The target is a YCII-related domain-containing protein from Triparma, or possibly one domain of it.

Target sequence: MNQALSRVARVSVMVLSRRAFSAPPAPVPHYILTYPYPPTILEDRVPHRPGHVGLAKQHKAAGTLLYAGGLSSPLSSTSNRELPTEGVFLFNCEKAAEEFIEDDPYVKSGVVDRAGITIREWACVVTP

Starting binder: MRLKRRFERALRRVKRRRGLSGLTDRHIRILVDIEFPYWLADHPDAGLDSDEEWEAAAIELIF

Backbone model:
Amino acid sequence: MNQALSRVARVSVMVLSRRAFSAPPAPVPHYILTYPYPPTILEDRVPHRPGHVGLAKQHKAAGTLLYAGGLSSPLSSTSNRELPTEGVFLFNCEKAAEEFIEDDPYVKSGVVDRAGITIREWACVVTP
Amino acid sequence: MRLKRRFERALRRVKRRRGLSGLTDRHIRILVDIEFPYWLADHPDAGLDSDEEWEAAAIELIF
């Protein structure tokens, strides 16, 4: 009786866990590109924002840029309530993040200081 | 003119609700007069029917 129930439970788990066993491949590596923005970003970006947004749309359409946005100052801070303080761009391909930097009017113009730009791997361990 | 006034109200509501003291009147003028027209051109079918949609557009353009 215990063996039969255990075998049925294991078979049921095997069938139900086919999705878990054949679950999506290991999470696709993600790359966080971070731009430091000057305090004057809302003024400095003006002539370059159309090209910057256009570039982001190209990478989104290519499927390499997953999210793009800006960060505020830390919410615990009462100083420097300037927004945005950083640009953050989530890619699934490191080369695409590198190309984004090379092509970006924000970087070419010097509005964003290239020396302050970072790309970091983000290991997504909890996913949708 | 009507859309710009509505957008400015959304910007000022976002500024107030989130305590964005660094978002100056000069920044609001730039966002309303320059950036919002570009946004409209880029979103010809935008549904700006609710306060939430207007505030979402304001947040997008701030960031």
């Amino acid at each position: 009786m215990n063996q039969a129930l255990s075998r049925v439970a294991r078979v049921s788990v095997m069938v139900l866990s086919r999705r878990a066993f054949s679950a999506p491949p290991a999470p696709v590596p993600h790359y966080i590109l971070t731009y430091p923005y000057p305090p004057t970003i809302l003024e400095d970006r003006v002539p370059h924002r159309p090209g910057h947004v256009g570039l982001a749309k190209q990478h989104k359409a290519a499927g390499t840029l997953l999210y793009a946005g800006g960060l505020s100052s830390p919410l615990s801070s009462t100083s420097n309530r300037e927004l945005p303080t950083e640009g953050v761009f989530l890619f699934n391909c490191e080369k695409a993040a590198e190309e984004f930097i090379e092509d970006d009017p924000y970087v070419k113009s010097g509005v964003v200081d290239r020396a302050g730009i970072t790309i970091r791997e983000w290991a997504c361990v909890v996913t949708p | 003119m009507r859309l710009k006034r509505r957008f400015e109200r959304a910007l000022r509501r976002v500024k107030r609700r989130r305590g964005l003291s660094g978002l100056t009147d000069r920044h609001i003028r730039i966002l309303v007069d320059i950036e919002f027209p570009y946004w409209l051109a880029d979103h010809p079918d935008a549904g700006l029917d609710s306060d939430e949609e207007w505030e979402a557009a304001a947040i997008e353009l701030i960031f």

All structures and binding effects described here are predicted by a model, and none is an experimental finding.

Q: What do R18D, Y38E and L61I do to the starting binder? Its Arg18 in helix 1 has no stable contact, Tyr38 in helix 2 rests against target Pro50, and Leu61 in helix 3 hydrogen-bonds through its backbone to target Arg45.

A: Predicted binding is stronger, and this design becomes the reference, the best so far and the base for further edits. Asp18 lies against target Arg81 and forms a salt bridge with it, Glu38 still meets Pro50, and the Ile61 backbone reaches target Arg49 as well as Arg45. Swapping a positive charge for a negative one beside Arg81 plausibly helps, though no edit is tested alone.

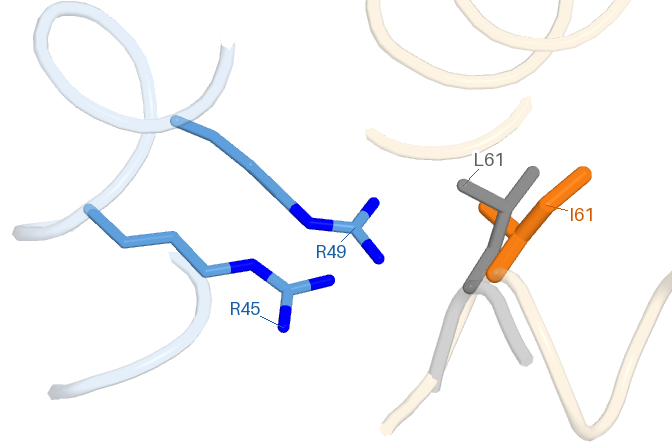
L61I beside target Arg45 and Arg49, with the old side chain gray, the new one orange and target residues blue. Each close-up shows one of several predicted models, with close polar atoms joined by dashes; the text counts only contacts that most of the models share.

Q: How do I30L and E38D fare in helix 2? Binder Ile30 sits against target Glu43, and Glu38 against target Pro50.

A: They bring a large predicted loss and are dropped. Leu30 still meets Glu43, but Asp38 hardly reaches Pro50, probably because it is one carbon shorter. Binder Phe63 also loses contact with target Leu71 and Ser72, so even conservative edits may disturb distant packing.

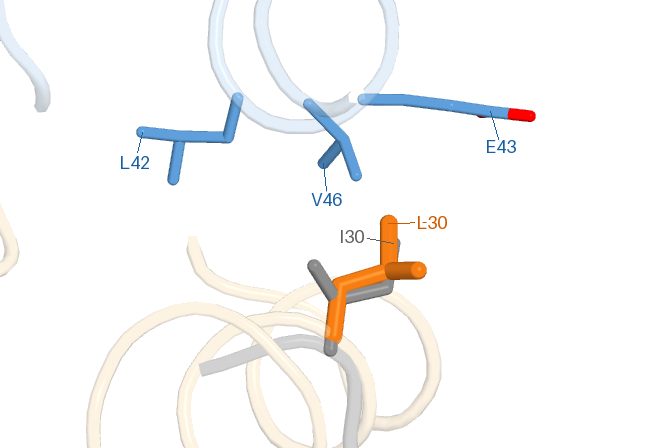
I30L with target Leu42, Glu43 and Val46.

Q: What about S21D with E35N? Binder Ser21, in the loop after helix 1, has no regular partner, while Glu35 in helix 2 forms salt bridges with target Arg45 and Arg49.

A: By the model, this variant is far less likely to bind, and the reference stands. It cannot be placed reliably on the target, leaving no new contacts to read. Neutral asparagine cannot make those salt bridges, which is a likely cause.

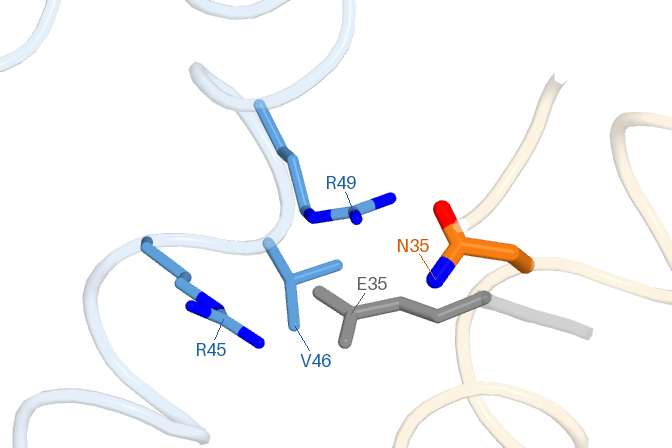
E35N with target Arg45, Val46 and Arg49.

Q: And if S21D is paired with E53D? Neither binder Ser21 nor Glu53, in helix 3, touches the target consistently.

A: The modelled interface improves, and both edits enter the reference. Asp21 hydrogen-bonds to target Asn80, perhaps securing one loop against the other, while Asp53 finds no partner. Since Asp21 is acceptable here, E35N looks the likelier cause of the previous round's loss.

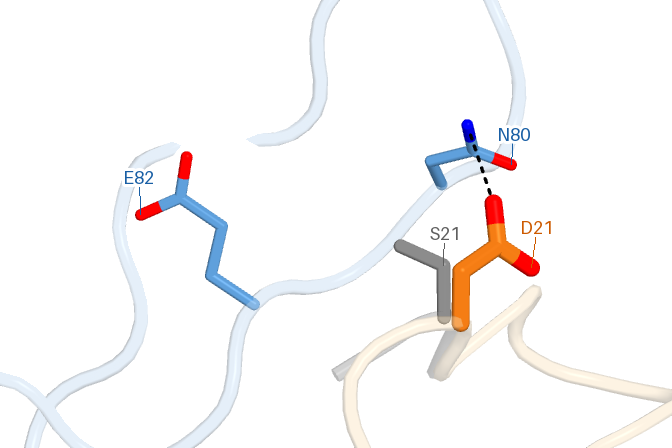
S21D with target Asn80 and Glu82.

Q: What follows from F7A, D18Y and I61T? Binder Phe7 in helix 1 has no lasting target contact. Asp18 holds target Arg81 by a salt bridge, packing and a hydrogen bond between backbones, and the Ile61 backbone bonds to target Arg45 and Arg49.

A: Predicted affinity is much lower, so none is kept. Tyr18 has only a backbone hydrogen bond to Arg81, and Thr61 bonds to Arg45 alone. The lost charge pair may matter. Ala7 stays out of the interface, but removing a large ring could loosen the binder's own fold.

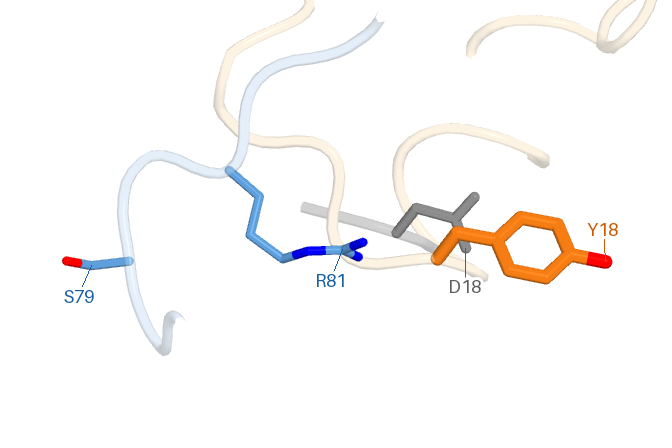
D18Y with target Ser79 and Arg81.

Q: How does the binder respond to D18E, L31T and I61V? Its Asp18 pairs with target Arg81, Leu31 in helix 2 grazes target Arg45, and the Ile61 backbone bonds to target Arg45 and Arg49.

A: The predicted loss is large, and the edits are discarded. The model settles on no clear arrangement, so contacts offer no explanation. Glutamate keeps the charge but carries it farther out, and threonine and valine are relatively poor helix formers; any of these could contribute.

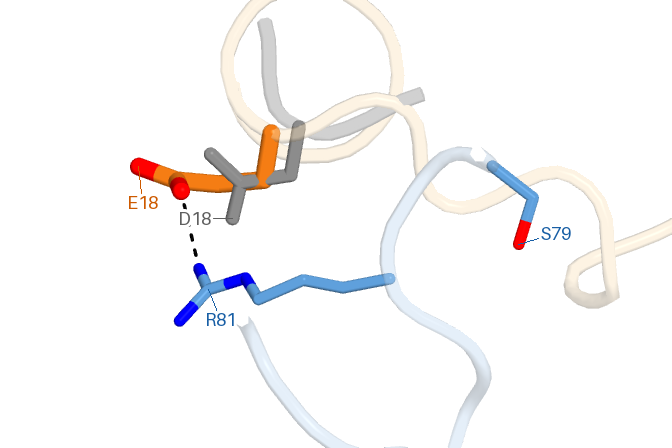
D18E with target Ser79 and Arg81.

Q: What happens with E35K and F63M? Binder Glu35 forms a salt bridge with target Arg45, and Phe63, at the binder's C-terminus, nestles among target Gly70, Ser72, Arg81 and Pro84.

A: Predicted binding is far weaker, leaving the reference unchanged. No dependable complex emerges. Lysine would put a positive charge beside Arg45, and methionine replaces a flat ring with a flexible chain, so both edits are suspects.

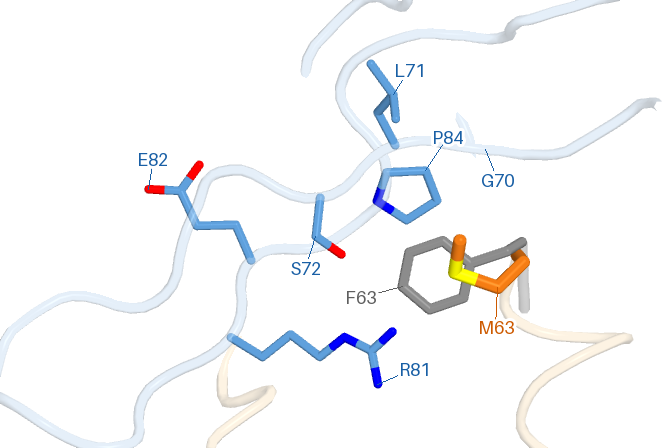
F63M, overlaid on the earlier design's pose, with target Gly70, Ser72, Arg81 and Pro84.

Q: What if F63M comes with R26Q? Binder Arg26 in helix 2 forms a salt bridge with target Glu43, and Phe63 occupies the patch around target Gly70 and Pro84.

A: The modelled interface deteriorates sharply, and neither edit stays. The binder shifts on the target: Gln26 has no stable partner, and Met63 only brushes target Arg49 and Val53. Binder Asp21 and Leu23 also lose their respective contacts with target Asn80 and Leu83. Removing a charge pair and the ring together may leave too little to fix the binder's orientation.

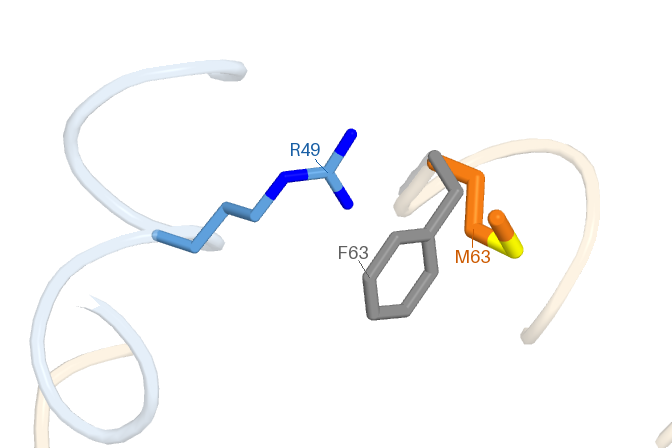
F63M near target Arg49, with the old binder overlaid on the new pose.

Q: And F63M with E35H? These replace the binder's ring at target Gly70 and Pro84 and its acid at target Arg45.

A: The result is a large predicted loss, and the reference holds. His35 hydrogen-bonds to target Arg45 and the Leu42 backbone, and lies against Arg45, Val46 and Arg49. Met63 meets target Gly70 and Leu83. These new contacts apparently cannot make up for the salt bridge and ring. Every round with Met63 fares badly, though none isolates it.

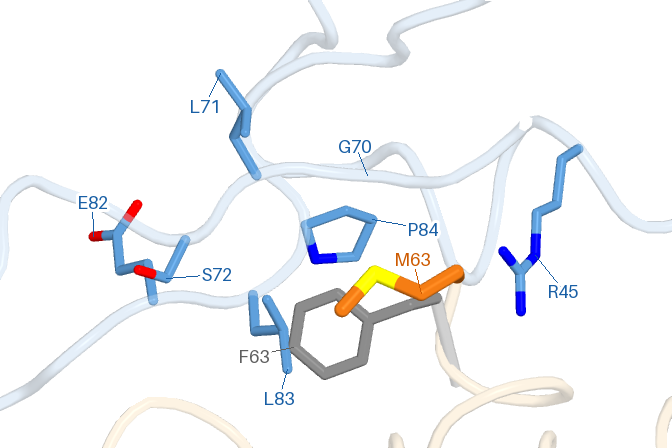
F63M with target Arg45, Gly70, Leu83 and Pro84.

Q: What do the loop edits L20K and L23F bring? Binder Leu20 leans on target Arg81, and Leu23 on target Leu83.

A: Predicted affinity is lower, so both leucines remain. Phe23 spreads across target Leu42, Glu82 and Leu83, but Lys20 leaves Arg81, possibly repelled by its like charge. The binder also loses the Asp18 backbone bond to Arg81, the Asp21 bond to Asn80 and the Arg26 salt bridge to Glu43, suggesting that the altered loop unsettles its neighbours.

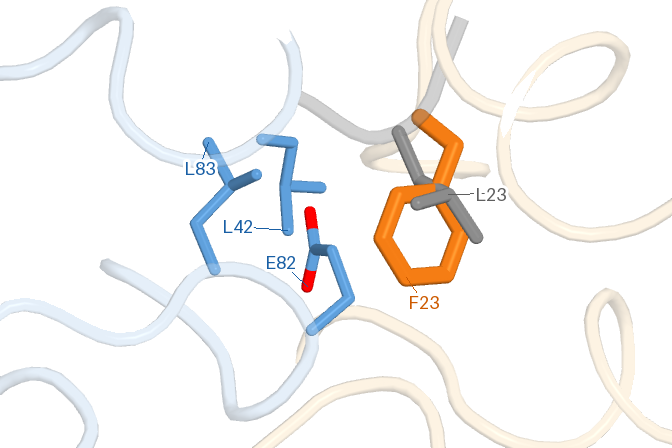
L23F with target Leu42, Glu82 and Leu83.

Q: How do I62M and F63Y work together? Binder Ile62 in helix 3 bonds through its backbone to target Arg45, and Phe63 touches target Gly70, Ser72, Arg81 and Pro84.

A: The variant is less likely to bind, by the model, and is set aside. Met62 keeps the backbone bond and adds contact with target Leu83. Tyr63 touches only Gly70 and Pro84 and makes no hydrogen bond to the target. Binder Asp18 and Leu20 stop packing against Arg81, so a looser hold on that target loop may explain the loss.

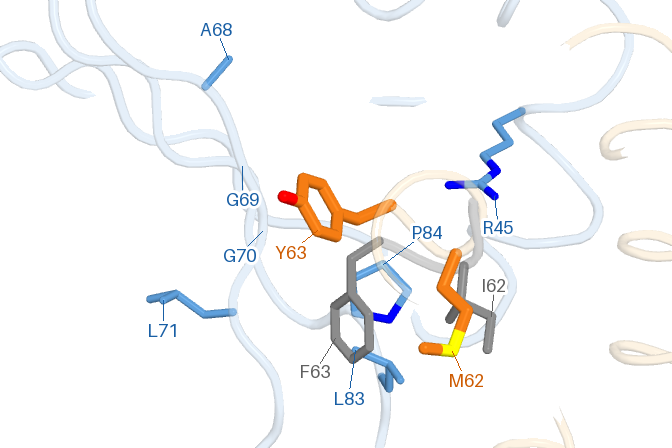
F63Y and I62M with target Arg45, Gly70, Leu83 and Pro84.

Q: What is the effect of D42W and I62R? Binder Asp42 in helix 2 forms a salt bridge with target Lys57, and the Ile62 backbone bonds to target Arg45.

A: Predicted binding is much weaker, and the reference is retained. Trp42 lies against target Val53 and Lys57, while Arg62 adds a hydrogen bond to the backbone of target Glu82. The Lys57 salt bridge is gone, however, and binder Asp18 and Asp21 lose contacts with target Arg81 and Asn80. Extra positive charge may also suit this arginine-rich site poorly.

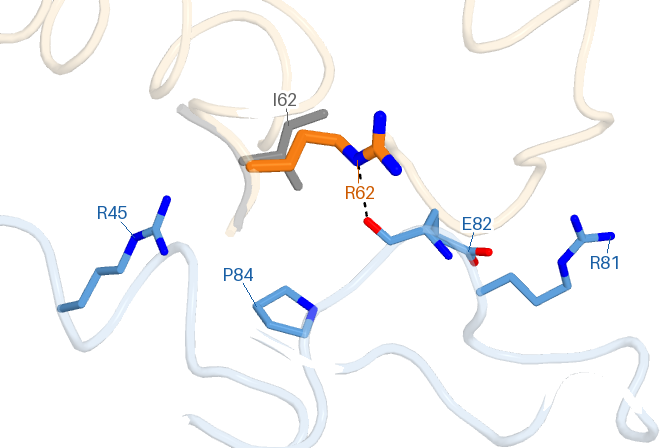
I62R with target Arg45, Arg81, Glu82 and Pro84.

Q: Where do L31W and E38R lead? Binder Leu31 only skims target Arg45, and Glu38 rests on target Pro50.

A: They lead to a large predicted loss and are not carried forward. The binder's placement is too uncertain to give contacts. Tryptophan may be too bulky here, and Arg38 may be repelled by target Arg49, next to Pro50.

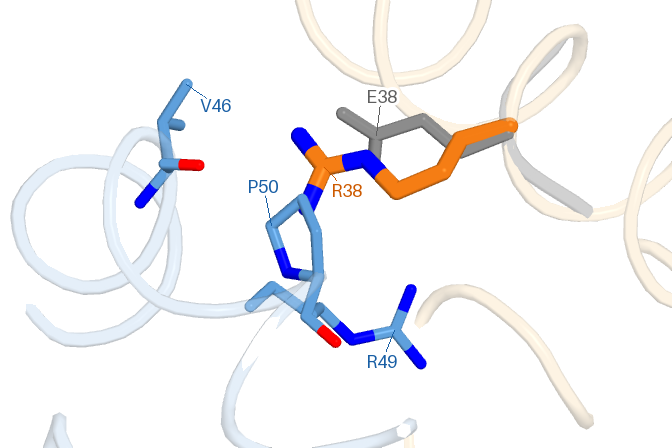
E38R, overlaid on the earlier design's pose, with target Val46, Arg49 and Pro50.

Q: What comes of A58V with F63Y? Binder Ala58 in helix 3 has no persistent target contact, and Phe63 sits among target Gly70, Ser72, Arg81 and Pro84.

A: This is a predicted gain, and the pair joins the reference. Tyr63 lies against Gly70, Arg81 and Pro84, hydrogen-bonds to Arg81 and the backbone of target Glu82, and links its own backbone to that of Gly70. Tyrosine seems to add polar bonds while preserving ring packing. It makes no such bonds alongside Met62, so its value probably depends on keeping Ile62, on adding Val58, or on both, although Val58 itself stays off the target.

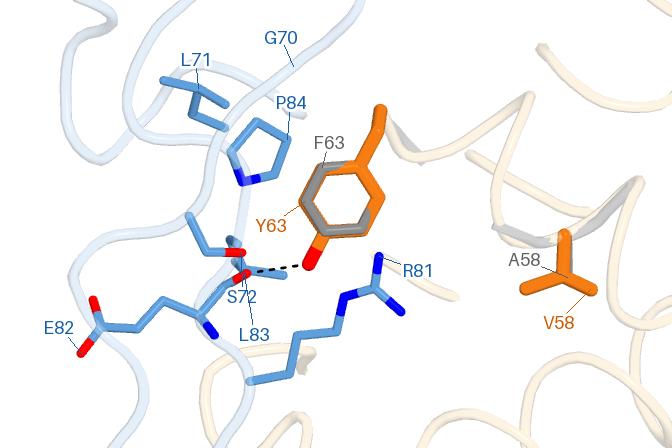
F63Y and A58V with target Gly70, Arg81, Glu82 and Pro84.

Q: How do I62L and Y63F compare with that reference? Binder Ile62 now touches target Pro84 besides bonding to Arg45, and Tyr63 has the packing and hydrogen bonds just described.

A: The modelled interface deteriorates, so Ile62 and Tyr63 stay. Leu62 keeps its backbone bond but meets target Leu42 instead of Pro84. Phe63 packs broadly, reaching target Leu71 and Ser72, yet lacks the tyrosine's hydrogen bonds. This fits a useful role for the hydroxyl, though the binder's salt bridges from Arg26 to target Glu43 and from Glu35 to target Arg49 disappear too.

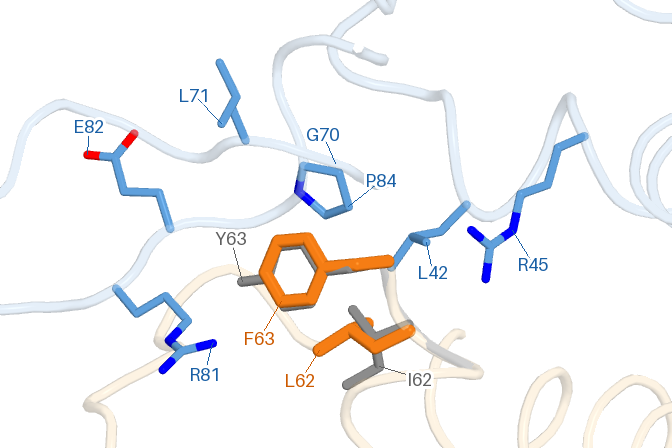
Y63F and I62L with target Leu42, Gly70, Arg81, Glu82 and Pro84.

Q: What about R26Y, I61L and Y63E together? Binder Arg26 pairs with target Glu43, the Ile61 backbone bonds to target Arg45 and Arg49, and Tyr63 engages target Gly70, Arg81, Glu82 and Pro84.

A: Predicted affinity is far lower, and all three are rejected. The model finds no convincing way to seat the binder. As with R26Q and F63M, losing both the salt bridge and the terminal ring is a plausible reason.

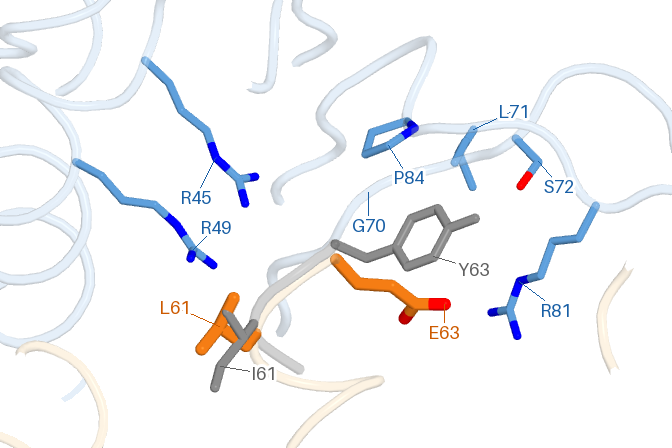
Y63E and I61L, overlaid on the earlier design's pose, with target Arg45, Arg49, Gly70, Arg81 and Pro84.

Q: What do L23N and I61N do? Binder Leu23 rests against target Leu83, and Ile61 offers its backbone to target Arg45 and Arg49.

A: By the model, the variant is much less likely to bind, and the reference stays. Its position on the target is unresolved. Polar Asn23 would be a poor partner for Leu83, and Asn61 may destabilize the helix end that presents the binder's backbone to the arginines.

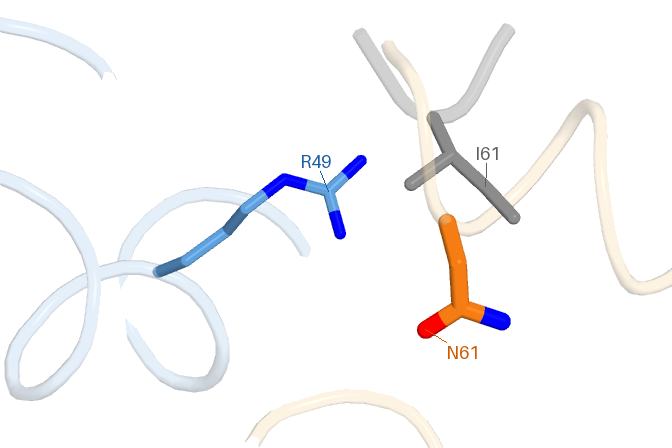
I61N with target Arg49.

The best design overall is the reference reached with A58V and F63Y. It carries R18D, S21D, Y38E, E53D, A58V, L61I and F63Y. Its predicted binding is far stronger than that of the starting binder, and its interface is modelled with confidence.

Final binder: MRLKRRFERALRRVKRRDGLDGLTDRHIRILVDIEFPEWLADHPDAGLDSDEDWEAAVIEIIY

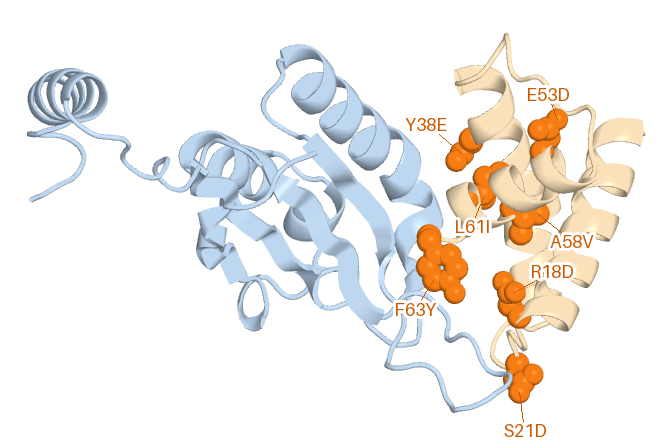
The whole final complex, with the target pale blue, the binder pale orange and side chains that differ from the start as orange spheres.

The predictions favor a binder that complements this target's charges: Asp18 facing target Arg81, Glu35 facing target Arg45 and Arg49, Asp42 facing target Lys57, and Arg26 facing target Glu43. Packing supports these pairs, with binder Leu20 and Leu23 on target Arg81 and Leu83, and binder His27, Ile30, Ile34 and Glu38 along the target helix from Leu42 to Pro50. At the binder's C-terminus, they favor Ile61 and Ile62 presenting their backbones to the arginines of that helix, followed by an aromatic ring against target Gly70 and Pro84. Tyrosine is preferred there when it can also hydrogen-bond to target Arg81 and Glu82.

Because the edits come in groups, the warnings for single positions are inferences. The predictions argue against removing the binder's salt bridges, adding positive charge near the target's arginines, replacing the ring at position 63 with a nonaromatic side chain, and putting small polar residues at positions 23 or 61. New contacts from a bulkier side chain do not appear to pay when the hold on the target loop around Arg81 loosens with them.